# Side-chain substitutions in an antibody against a phosphopantetheine-binding protein

The starting design is an antibody Fv modelled against a largely helical face of an Actinomycetes phosphopantetheine-binding protein.

Target: MNREQTVEHIRVALSKVLDREIAQLSEDVRLVEDLSLDSTSVIELLMALEDIMGVELDVEDLQPEVFETVASLADYLVT

Starting design: VH: EVKLQESGPGLVAPSQSLSITCTVSGFSLTSYAVNWVRQPPGKGLEWLGMIGPKGETYYNSALKSRLSISKDNSKSQVFLKMNSLQTDDTARYYCARSPGVFLFFIMKYWGQGTSVTVSS VL: DIELTQSPASLAVSLGQRATISCRASKSDTEISSRLMFWYQQKPGQPPKLLIYLRSRRASGVPDRFWGSGSGTDFTLNIHPVEEEDAATYYCQHLENNRLTFGAGTKLEIK

A model of the two together, with the target as the first chain:
């Protein structure tokens, strides 16, 4: 899965979590500061991403910088 | 290797304050959250609170007025302070690592705990 | 705050049989809240060990014979087949409003 497809998955998942259409998603968007995500929203985002990507993410050791920006989340998902 | 080690006073008199230190190794306190959980003898677990990578704190609301959690990143130490101790604060106190402020509830790595007895 | 009621308080199960441990939340919560259920195992003299997170997911290194399930306010931890090393106390945990609540625990003995 390439990075462009990964960012598109993040855009779709965020649209679901925020209950609104996100037409374009810049990689420098900050998840807390720009989108106001909290613990519940982060879990909902991860579950939406799993459904879209058809995988189970290993969240039990997930590093905190993963949730700084769309870019950092995309970096985590590509690996 | 991820390790957490609690150290505390062992015995404390009622009405005094408890101070426990959690010393960590194998990870940075700027990257992970640390929780405090206690367990009275023969009883279940009670979550006390947490401190996140950027110093964010959440506390058990029933105990919040008596609790303070802080840390020193450079010393790899997390501190629990609890005021106005009573005998029912007798417990084993654990620190536990979790991924961060968002996933603070996933406590995979635990210390062995330290026993604290509150008795006159 | 949400309350968790575990049942039974203790049970004895023969090797190879199924143990079922229940945890009931005091409120009928949202879909997200019903996913925020966790299970821990604690053996005497040891710290708790995470078994199940997010209602039904096994933590890494946890054998397939452990699984969690549930819906609404009713959640279970199942162990099948029960083995000698499963003798322990099991705690459910729930997250709500940035607070963690543990159940009172269920002691499993091997008879």
């Amino acid at each position: 899965m390439n990075r462009e497809q990964t960012v598109e998955h993040i855009r779709v998942a965020l649209s679901k979590v925020l209950d609104r259409e996100i037409a374009q998603l810049s990689e420098d968007v900050r998840l807390v500061e720009d989108l106001s995500l909290d613990s519940t929203s982060v879990i909902e985002l991860l579950m939406a991403l799993e459904d879209i990507m058809g995988v189970e993410l290993d969240v039990e050791d997930l590093q905190p910088e993963v949730f700084e920006t769309v870019a950092s989340l995309a970096d985590y998902l590509v690996t | 290797e991820v390790k957490l080690q609690e150290s505390g006073p062992g015995l404390v008199a009622p009405s005094q304050s408890l101070s426990i230190t959690c010393t960590v190794s194998g990870f940075s306190l700027t990257s992970y959250a640390v929780n405090w959980v206690r367990q009275p003898p023969g009883k279940g677990l009670e979550w006390l609170g947490m401190i996140g990578p950027k110093g964010e704190t959440y506390y058990n609301s029933a105990l919040k007025s008596r609790l303070s959690i802080s840390k020193d990143n450079s010393k790899s130490q997390v501190f629990l302070k609890m005021n106005s101790l009573q005998t029912d604060d007798t417990a084993r106190y654990y620190c536990a690592r979790s991924p961060g402020v968002f996933l603070f509830f996933i406590m995979k790595y635990w210390g062995q705990g330290t026993s604290v007895t509150v008795s006159s | 705050d949400i309350e968790l009621t575990q049942s039974p308080a203790s049970l004895a199960v023969s090797l190879g049989q199924r143990a079922t441990i229940s945890c009931r939340a005091s409120k009928s919560d949202t879909e997200i809240s019903s996913r925020l259920m966790f299970w821990y195992q604690q053996k005497p003299g040891q710290p708790p060990k995470l078994l199940i997170y997010l209602r039904s997911r096994r933590a890494s290194g946890v054998p397939d014979r452990f699984w969690g399930s549930g819906s609404g306010t009713d959640f279970t931890l199942n162990i099948h087949p029960v083995e000698e090393e499963d003798a322990a106390t099991y705690y459910c945990q729930h997250l709500e409003n940035n607070r963690l609540t543990f159940g009172a625990g269920t002691k499993l003995e091997i008879k």

Numbering is sequential along each chain; binder residues are marked VH or VL, and unmarked residues belong to the target. CDR-H3 lies across Ser39 and hydrophobic Val42, Ile43 and Phe67, while VL meets Thr40, Met47 and Glu50. All structures and effects come from computational prediction of the interface, not from measurement.

## VH Val101 to Arg, VH Phe102 to Leu, VH Lys108 to Ala

VH Val101 makes a backbone hydrogen bond to Ser39, VH Phe102 rests against Val42 and Phe67, and VH Lys108 pairs with Glu60 and Asp61. Predicted affinity is essentially unchanged, so the starting design remains the baseline. Leucine preserves most of the packing, and a new hydrogen bond from VH Tyr109 to Asp61 may offset the lost salt bridges.

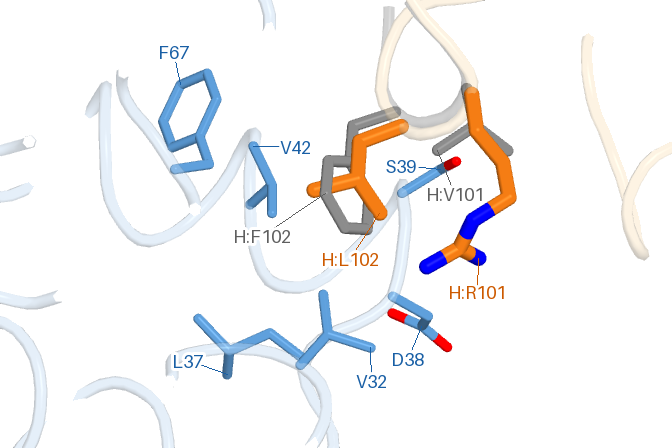
VH Phe102 to Leu and VH Val101 to Arg near Ser39 and Phe67, with old side chains gray, new ones orange and target residues blue. The close-ups each come from a single predicted structure, whose polar contacts are dashed; the text follows the consensus of the predictions, so the two can differ.

## VH Phe102 to Leu, VL Ser56 to Thr

VH Phe102 touches Val32, Asp38, Ser39, Val42 and Phe67; VL Ser56 has no steady partner. The pair is predicted to stabilize the complex and is carried forward. Leucine retains most contacts, and VH Phe105 gains Ser39. Threonine makes no lasting contact, but its contribution cannot be separated from leucine's.

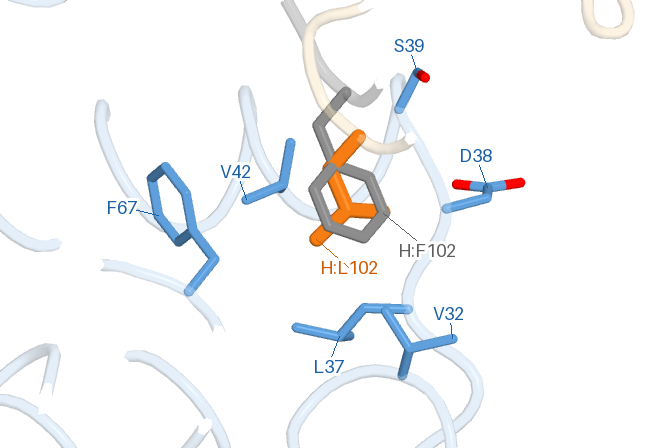
VH Phe102 to Leu beside Val32, Val42 and Phe67.

## VH Pro53 to Tyr, VH Pro99 to Ile, VH Val101 to Arg, VH Leu103 to Pro

Of these residues, only VH Leu103 is well engaged, against Val59, Leu62 and Phe67. Predicted affinity increases, and all four substitutions enter the baseline. In a shifted pose, arginine hydrogen-bonds to Gln63 and pairs with Glu65, tyrosine meets Pro64, isoleucine meets Glu60, and proline contacts Ile43 and Val59. Recruiting three nearly idle positions probably helps.

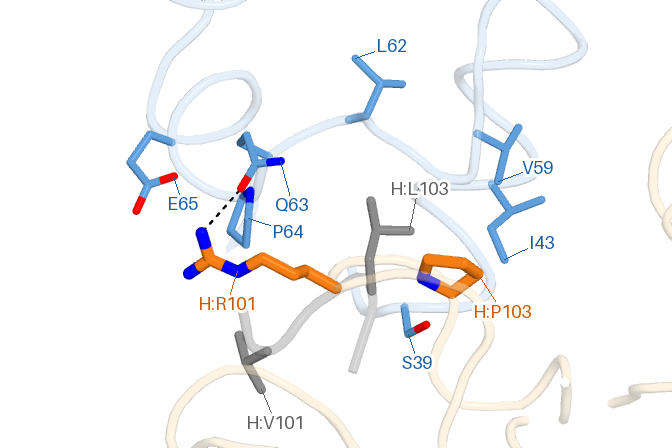
VH Leu103 to Pro and VH Val101 to Arg with Ile43, Gln63 and Glu65.

## VH Gly100 to Gln, VH Arg101 to Lys, VH Phe104 to Arg

VH Gly100 grazes Glu60, VH Arg101 spans Gln63 to Glu65, and VH Phe104 holds Ser39. This variant is predicted to destabilize the complex and is dropped. Glutamine bonds to the target backbone, but lysine misses Gln63 and Glu65, and packing around Pro64 thins. These losses apparently outweigh the gains.

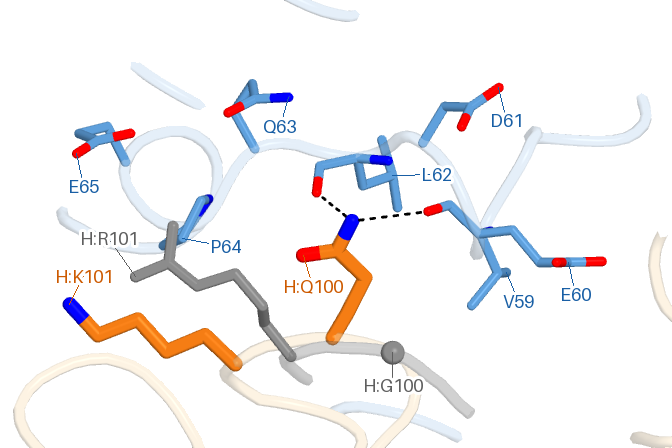
VH Gly100 to Gln and VH Arg101 to Lys near Glu60, Gln63 and Glu65.

## VH Tyr58 to Ser, VH Ile99 to Met, VL Arg35 to Lys

VH Tyr58 lacks a steady contact, VH Ile99 touches Glu60, and VL Arg35 reaches Met47 and Asp51. Predicted affinity increases, giving a new baseline. The replacements keep the same partners, so the benefit may be indirect: VH Lys108 gains a salt bridge to Glu60, and VL Leu54 meets Val59.

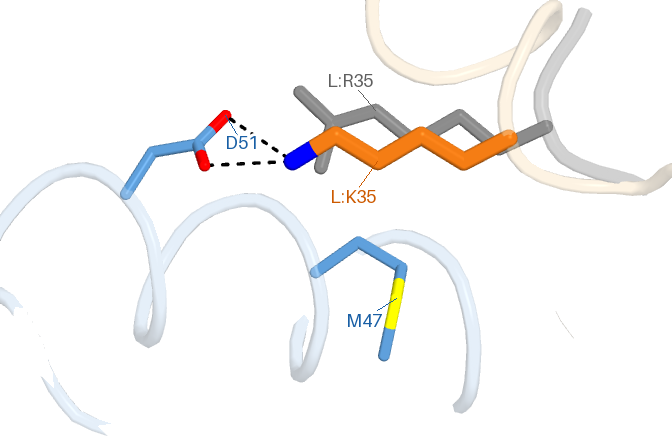
VL Arg35 to Lys beside Met47 and Asp51.

## VH Leu102 to Trp, VH Phe105 to Leu, VL Leu95 to His

VH Leu102 sits among Leu62, Gln63, Pro64 and Phe67, VH Phe105 brushes Ser39 and Thr40, and VL Leu95 contacts Thr40. Predicted affinity decreases, and the baseline stands. Histidine hydrogen-bonds to Thr40, but both backbone bonds from CDR-H3 to Ser39 disappear, perhaps because the loop rearranges around tryptophan.

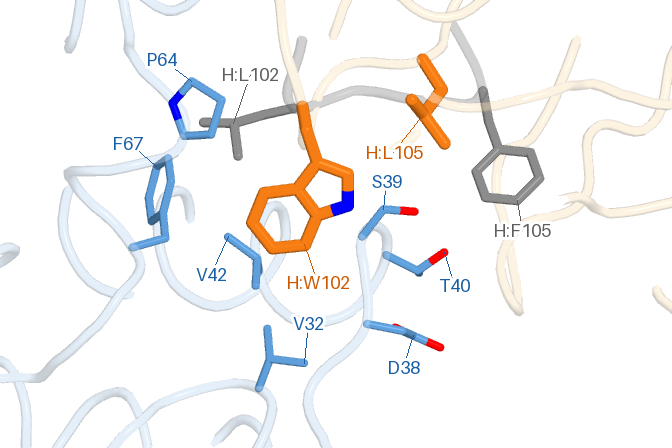
VH Leu102 to Trp and VH Phe105 to Leu near Ser39, Val42 and Phe67.

## VH Gly100 to Asp, VH Leu102 to Pro, VL Ile32 to Phe

VH Gly100 lies near Glu60, the VH Leu102 backbone bonds to Ser39, and VL Ile32 touches Glu44 and Ala48. A large decrease in predicted affinity rules this variant out. The pose moves and that bond is lost. Proline has no amide hydrogen to donate, and aspartate adds negative charge near an acidic surface; either could contribute.

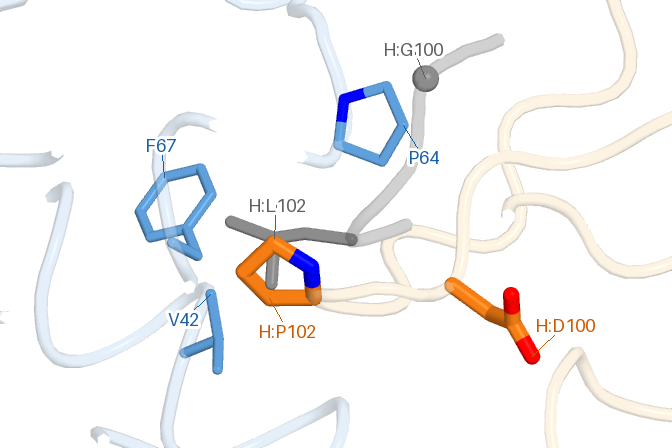
VH Leu102 to Pro and VH Gly100 to Asp with Val42, Pro64 and Phe67, the old binder overlaid on the new pose.

## VL Lys35 to Phe, VL Arg57 to Glu, VL Asn98 to Ser

VL Lys35 and VL Arg57 form salt bridges with Asp51 and Glu50, respectively, while VL Asn98 hydrogen-bonds to Asp38 and Thr40. The combination is predicted to destabilize the complex severely and is discarded. The binder cannot be placed reliably, leaving its contacts unknown. Removing two positive charges and putting glutamate opposite Glu50 is a plausible cause.

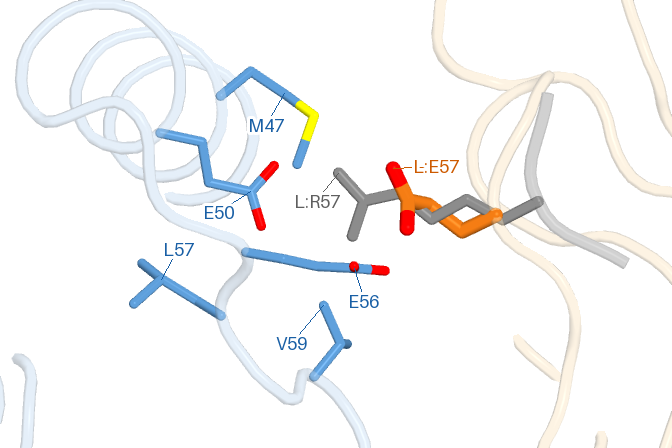
VL Arg57 to Glu with Glu50, Glu56 and Leu57.

## VL Leu36 to Tyr, VL Leu95 to Gln

These leucines rest on Glu44 and Thr40, respectively. Predicted affinity decreases sharply, so both leucines stay. Tyrosine bonds to the Glu44 backbone, but glutamine makes only glancing contact and CDR-H3 loses its backbone bonds to Ser39. The disturbance appears to spread from VL to VH.

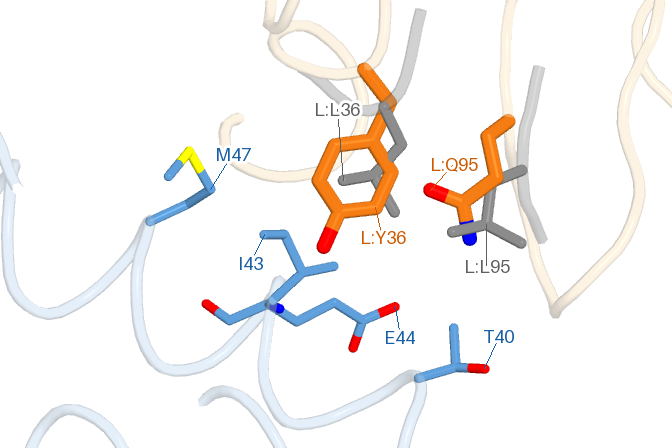
VL Leu36 to Tyr and VL Leu95 to Gln near Thr40, Ile43 and Glu44.

## VH Leu102 to Met, VH Phe105 to Val, VL Leu95 to Tyr

VH Leu102 links Ser39 with the Pro64 region, VH Phe105 is peripheral, and VL Leu95 leans on Thr40. Strong destabilization is predicted, and the baseline is retained. In an altered pose, methionine contacts only Val42 and Phe67, tyrosine skims Thr40, and the Ser39 hydrogen bonds vanish. Shape seems to matter here as well as hydrophobicity.

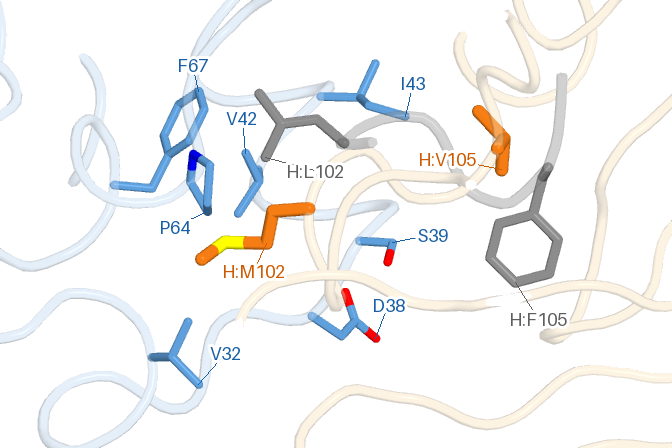
VH Leu102 to Met and VH Phe105 to Val with Val42, Ile43 and Phe67.

## VH Arg101 to Tyr, VL Arg57 to Phe, VL Leu95 to Ile

The arginines pair with Glu65 and Glu50, respectively, and VL Leu95 touches Thr40. Predicted affinity decreases greatly, and nothing is kept. The binder shifts, with tyrosine against Val42 and Phe67 and isoleucine away from Thr40. Aromatic packing probably cannot repay the loss of both salt bridges.

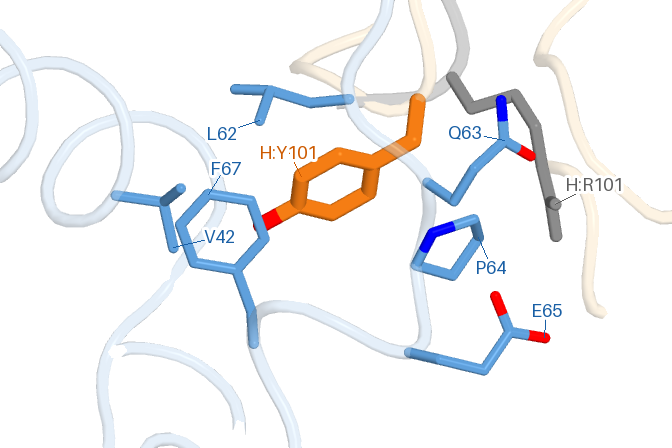
VH Arg101 to Tyr among Gln63, Pro64, Glu65 and Phe67.

## VH Gly100 to Tyr, VH Phe104 to Tyr, VL Ile32 to Phe, VL Arg57 to Lys

VH Gly100 borders Glu60, VH Phe104 holds Ser39, VL Ile32 meets Glu44 and Ala48, and VL Arg57 engages Glu50, Glu56 and Leu57. The set is predicted to destabilize the complex markedly and is rejected. VH Tyr100 and VL Phe32 add contacts, but lysine keeps only Glu50, and VH Leu102 loses Ser39, Leu62 and Gln63. The extra bulk may unseat CDR-H3.

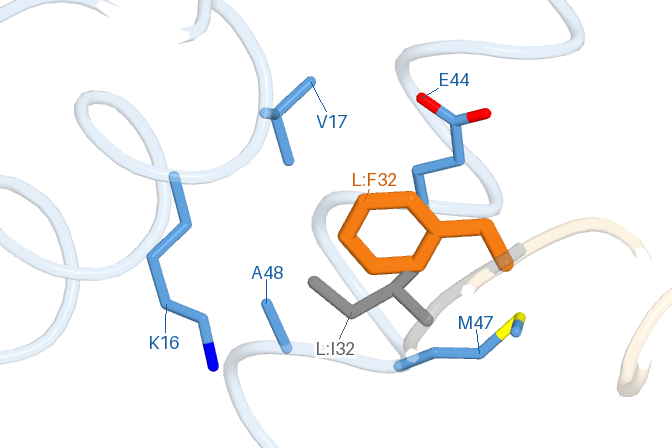
VL Ile32 to Phe beside Val17, Glu44 and Ala48.

## VH Phe104 to Arg, VL Leu95 to His, VL Asn98 to Ser

Together, the original residues cover Asp38, Ser39 and Thr40. Predicted affinity decreases steeply, leaving the baseline in place. Arginine and histidine form side-chain hydrogen bonds, but the asparagine's side-chain bonds and both CDR-H3 backbone bonds to Ser39 are lost. The new polar contacts seem a poor replacement for that network.

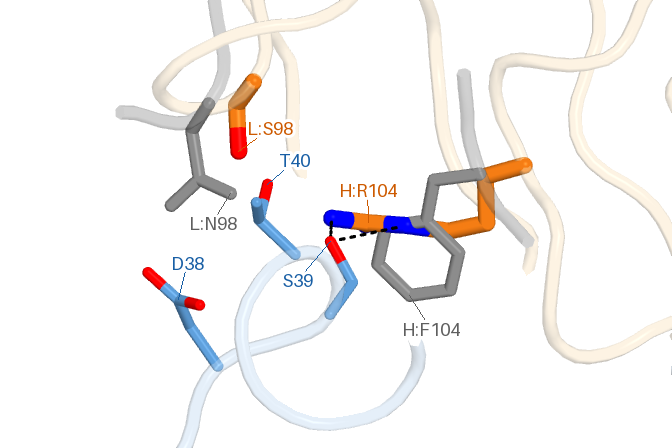
VL Asn98 to Ser and VH Phe104 to Arg around Asp38, Ser39 and Thr40.

## VH Phe105 to Leu, VH Ile106 to Pro, VL Asp29 to Leu

VH Phe105 only brushes Ser39 and Thr40, and the other two have no steady partners. The variant is predicted to stabilize the complex and becomes the baseline. VH Leu105 now reaches Ile43 and Val59, and VL Tyr53 also meets Val59, although VH Leu102 loses contacts, including its Ser39 bond. The same leucine substitution made little contact alongside VH Trp102, so the neighbouring proline may help orient it.

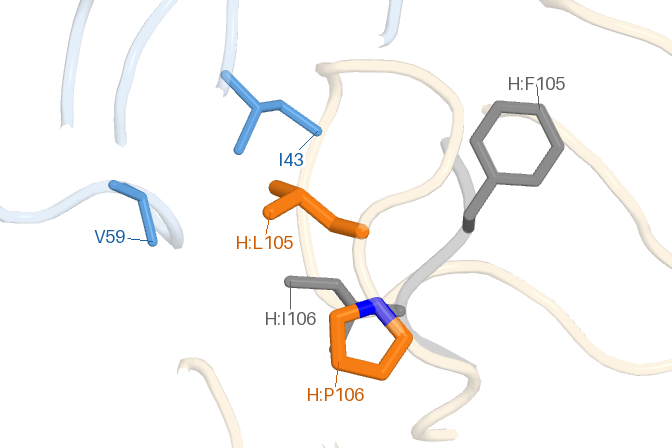
VH Phe105 to Leu and VH Ile106 to Pro with Ile43 and Val59, the old binder overlaid on the new pose.

## VH Arg101 to Lys, VL Leu95 to Ala

VH Arg101 engages Gln63, Pro64 and Glu65, while VL Leu95 adjoins Thr40. Predicted affinity holds about level, and the baseline is unchanged. Lysine gives up Glu65 but this time keeps the Gln63 hydrogen bond. New Thr40 contacts from VH Phe104 and VL Asn97 may compensate for the smaller alanine.

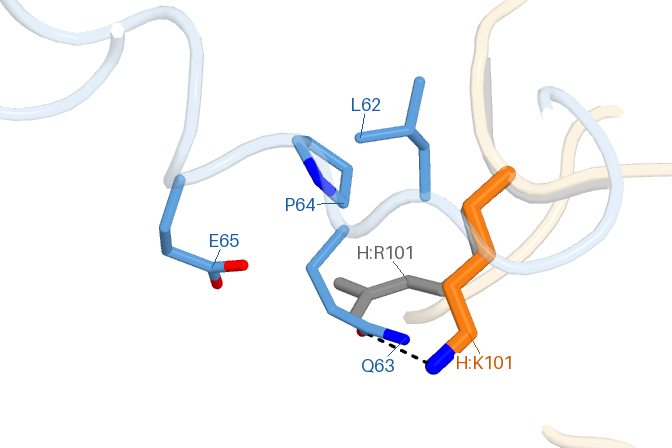
VH Arg101 to Lys beside Gln63, Pro64 and Glu65.

## VL Tyr53 to Phe, VL Arg57 to Met, VL Leu95 to Arg

VL Tyr53 lies against Val59, VL Arg57 bonds to Glu50 and the Leu57 backbone, and VL Leu95 contacts Thr40. Predicted affinity decreases substantially, and the variant is set aside. The pose changes, and no replacement engages firmly. Methionine can supply neither of arginine's polar interactions, which probably contributes.

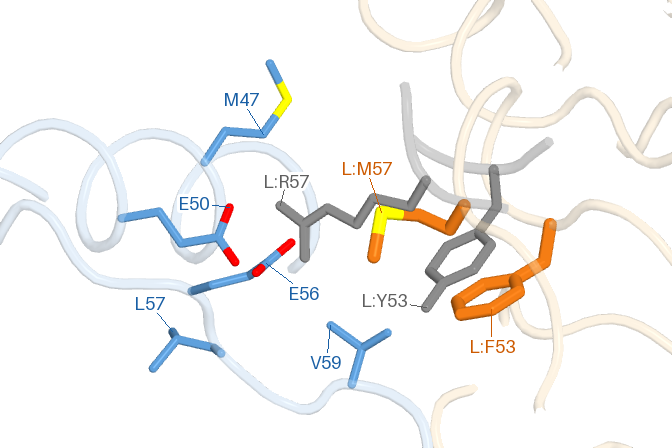
VL Arg57 to Met and VL Tyr53 to Phe near Glu50, Leu57 and Val59.

## VL Glu31 to Arg, VL Lys35 to Arg

VL Glu31 sits near the like-charged Asp51, with which VL Lys35 pairs. There is little change in predicted affinity, so neither substitution is adopted. Both arginines form salt bridges with Asp51, and VL Arg35 also reaches Glu50. The contacts do not explain why better charge matching brings no gain.

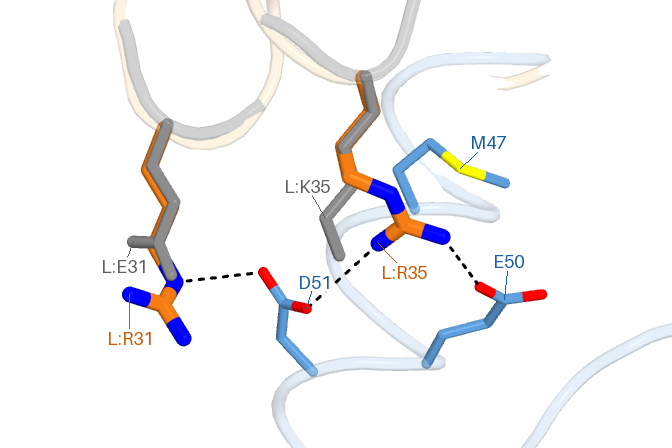
VL Lys35 to Arg and VL Glu31 to Arg with Met47, Glu50 and Asp51.

## The resulting design and the target's preferences

The best design is the baseline established by VH Phe105 to Leu, VH Ile106 to Pro and VL Asp29 to Leu. Its interface is modelled with confidence, and its predicted affinity is far above that of the starting design.

Final design: VH: EVKLQESGPGLVAPSQSLSITCTVSGFSLTSYAVNWVRQPPGKGLEWLGMIGYKGETSYNSALKSRLSISKDNSKSQVFLKMNSLQTDDTARYYCARSMGRLPFLPMKYWGQGTSVTVSS VL: DIELTQSPASLAVSLGQRATISCRASKSLTEISSKLMFWYQQKPGQPPKLLIYLRTRRASGVPDRFWGSGSGTDFTLNIHPVEEEDAATYYCQHLENNRLTFGAGTKLEIK

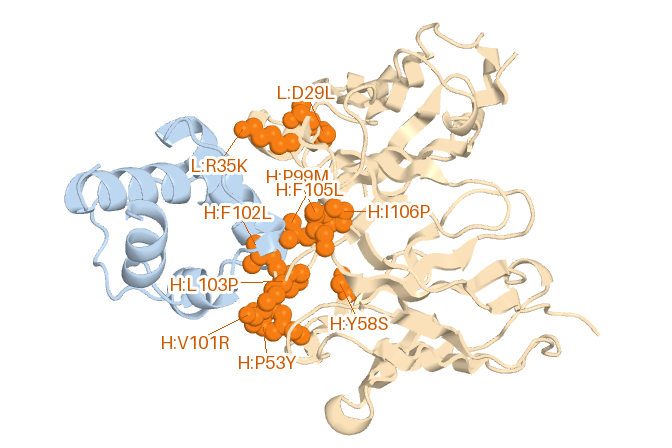
The final complex, with the target pale blue, the binder pale orange and side chains that differ from the start as orange spheres.

The predictions favor moderately sized hydrophobic side chains in CDR-H3: leucine at VH 102 against Val42, Pro64 and Phe67, and leucine at VH 105 against Ile43 and Val59, with prolines at VH 103 and VH 106. Around these, they favor positive residues facing the target's acids: VL Arg57 at Glu50, VH Lys108 at Glu60, and lysine or arginine at VL 35 by Asp51. VH 101 suits arginine, or lysine when the Gln63 hydrogen bond survives. VH Phe104 and VL Asn98 cover Ser39 and Thr40, assisted by leucine at VL 95, where alanine also appears tolerable.

The predictions disfavor variants that replace VL Arg57, VL Asn98, VH Gly100, VH Leu102 or VH Phe104, put aromatic rings at VL 32 or VL 36, or put large polar residues at VL 95. Because every substitution comes in combination with others, these preferences for single positions remain inferences.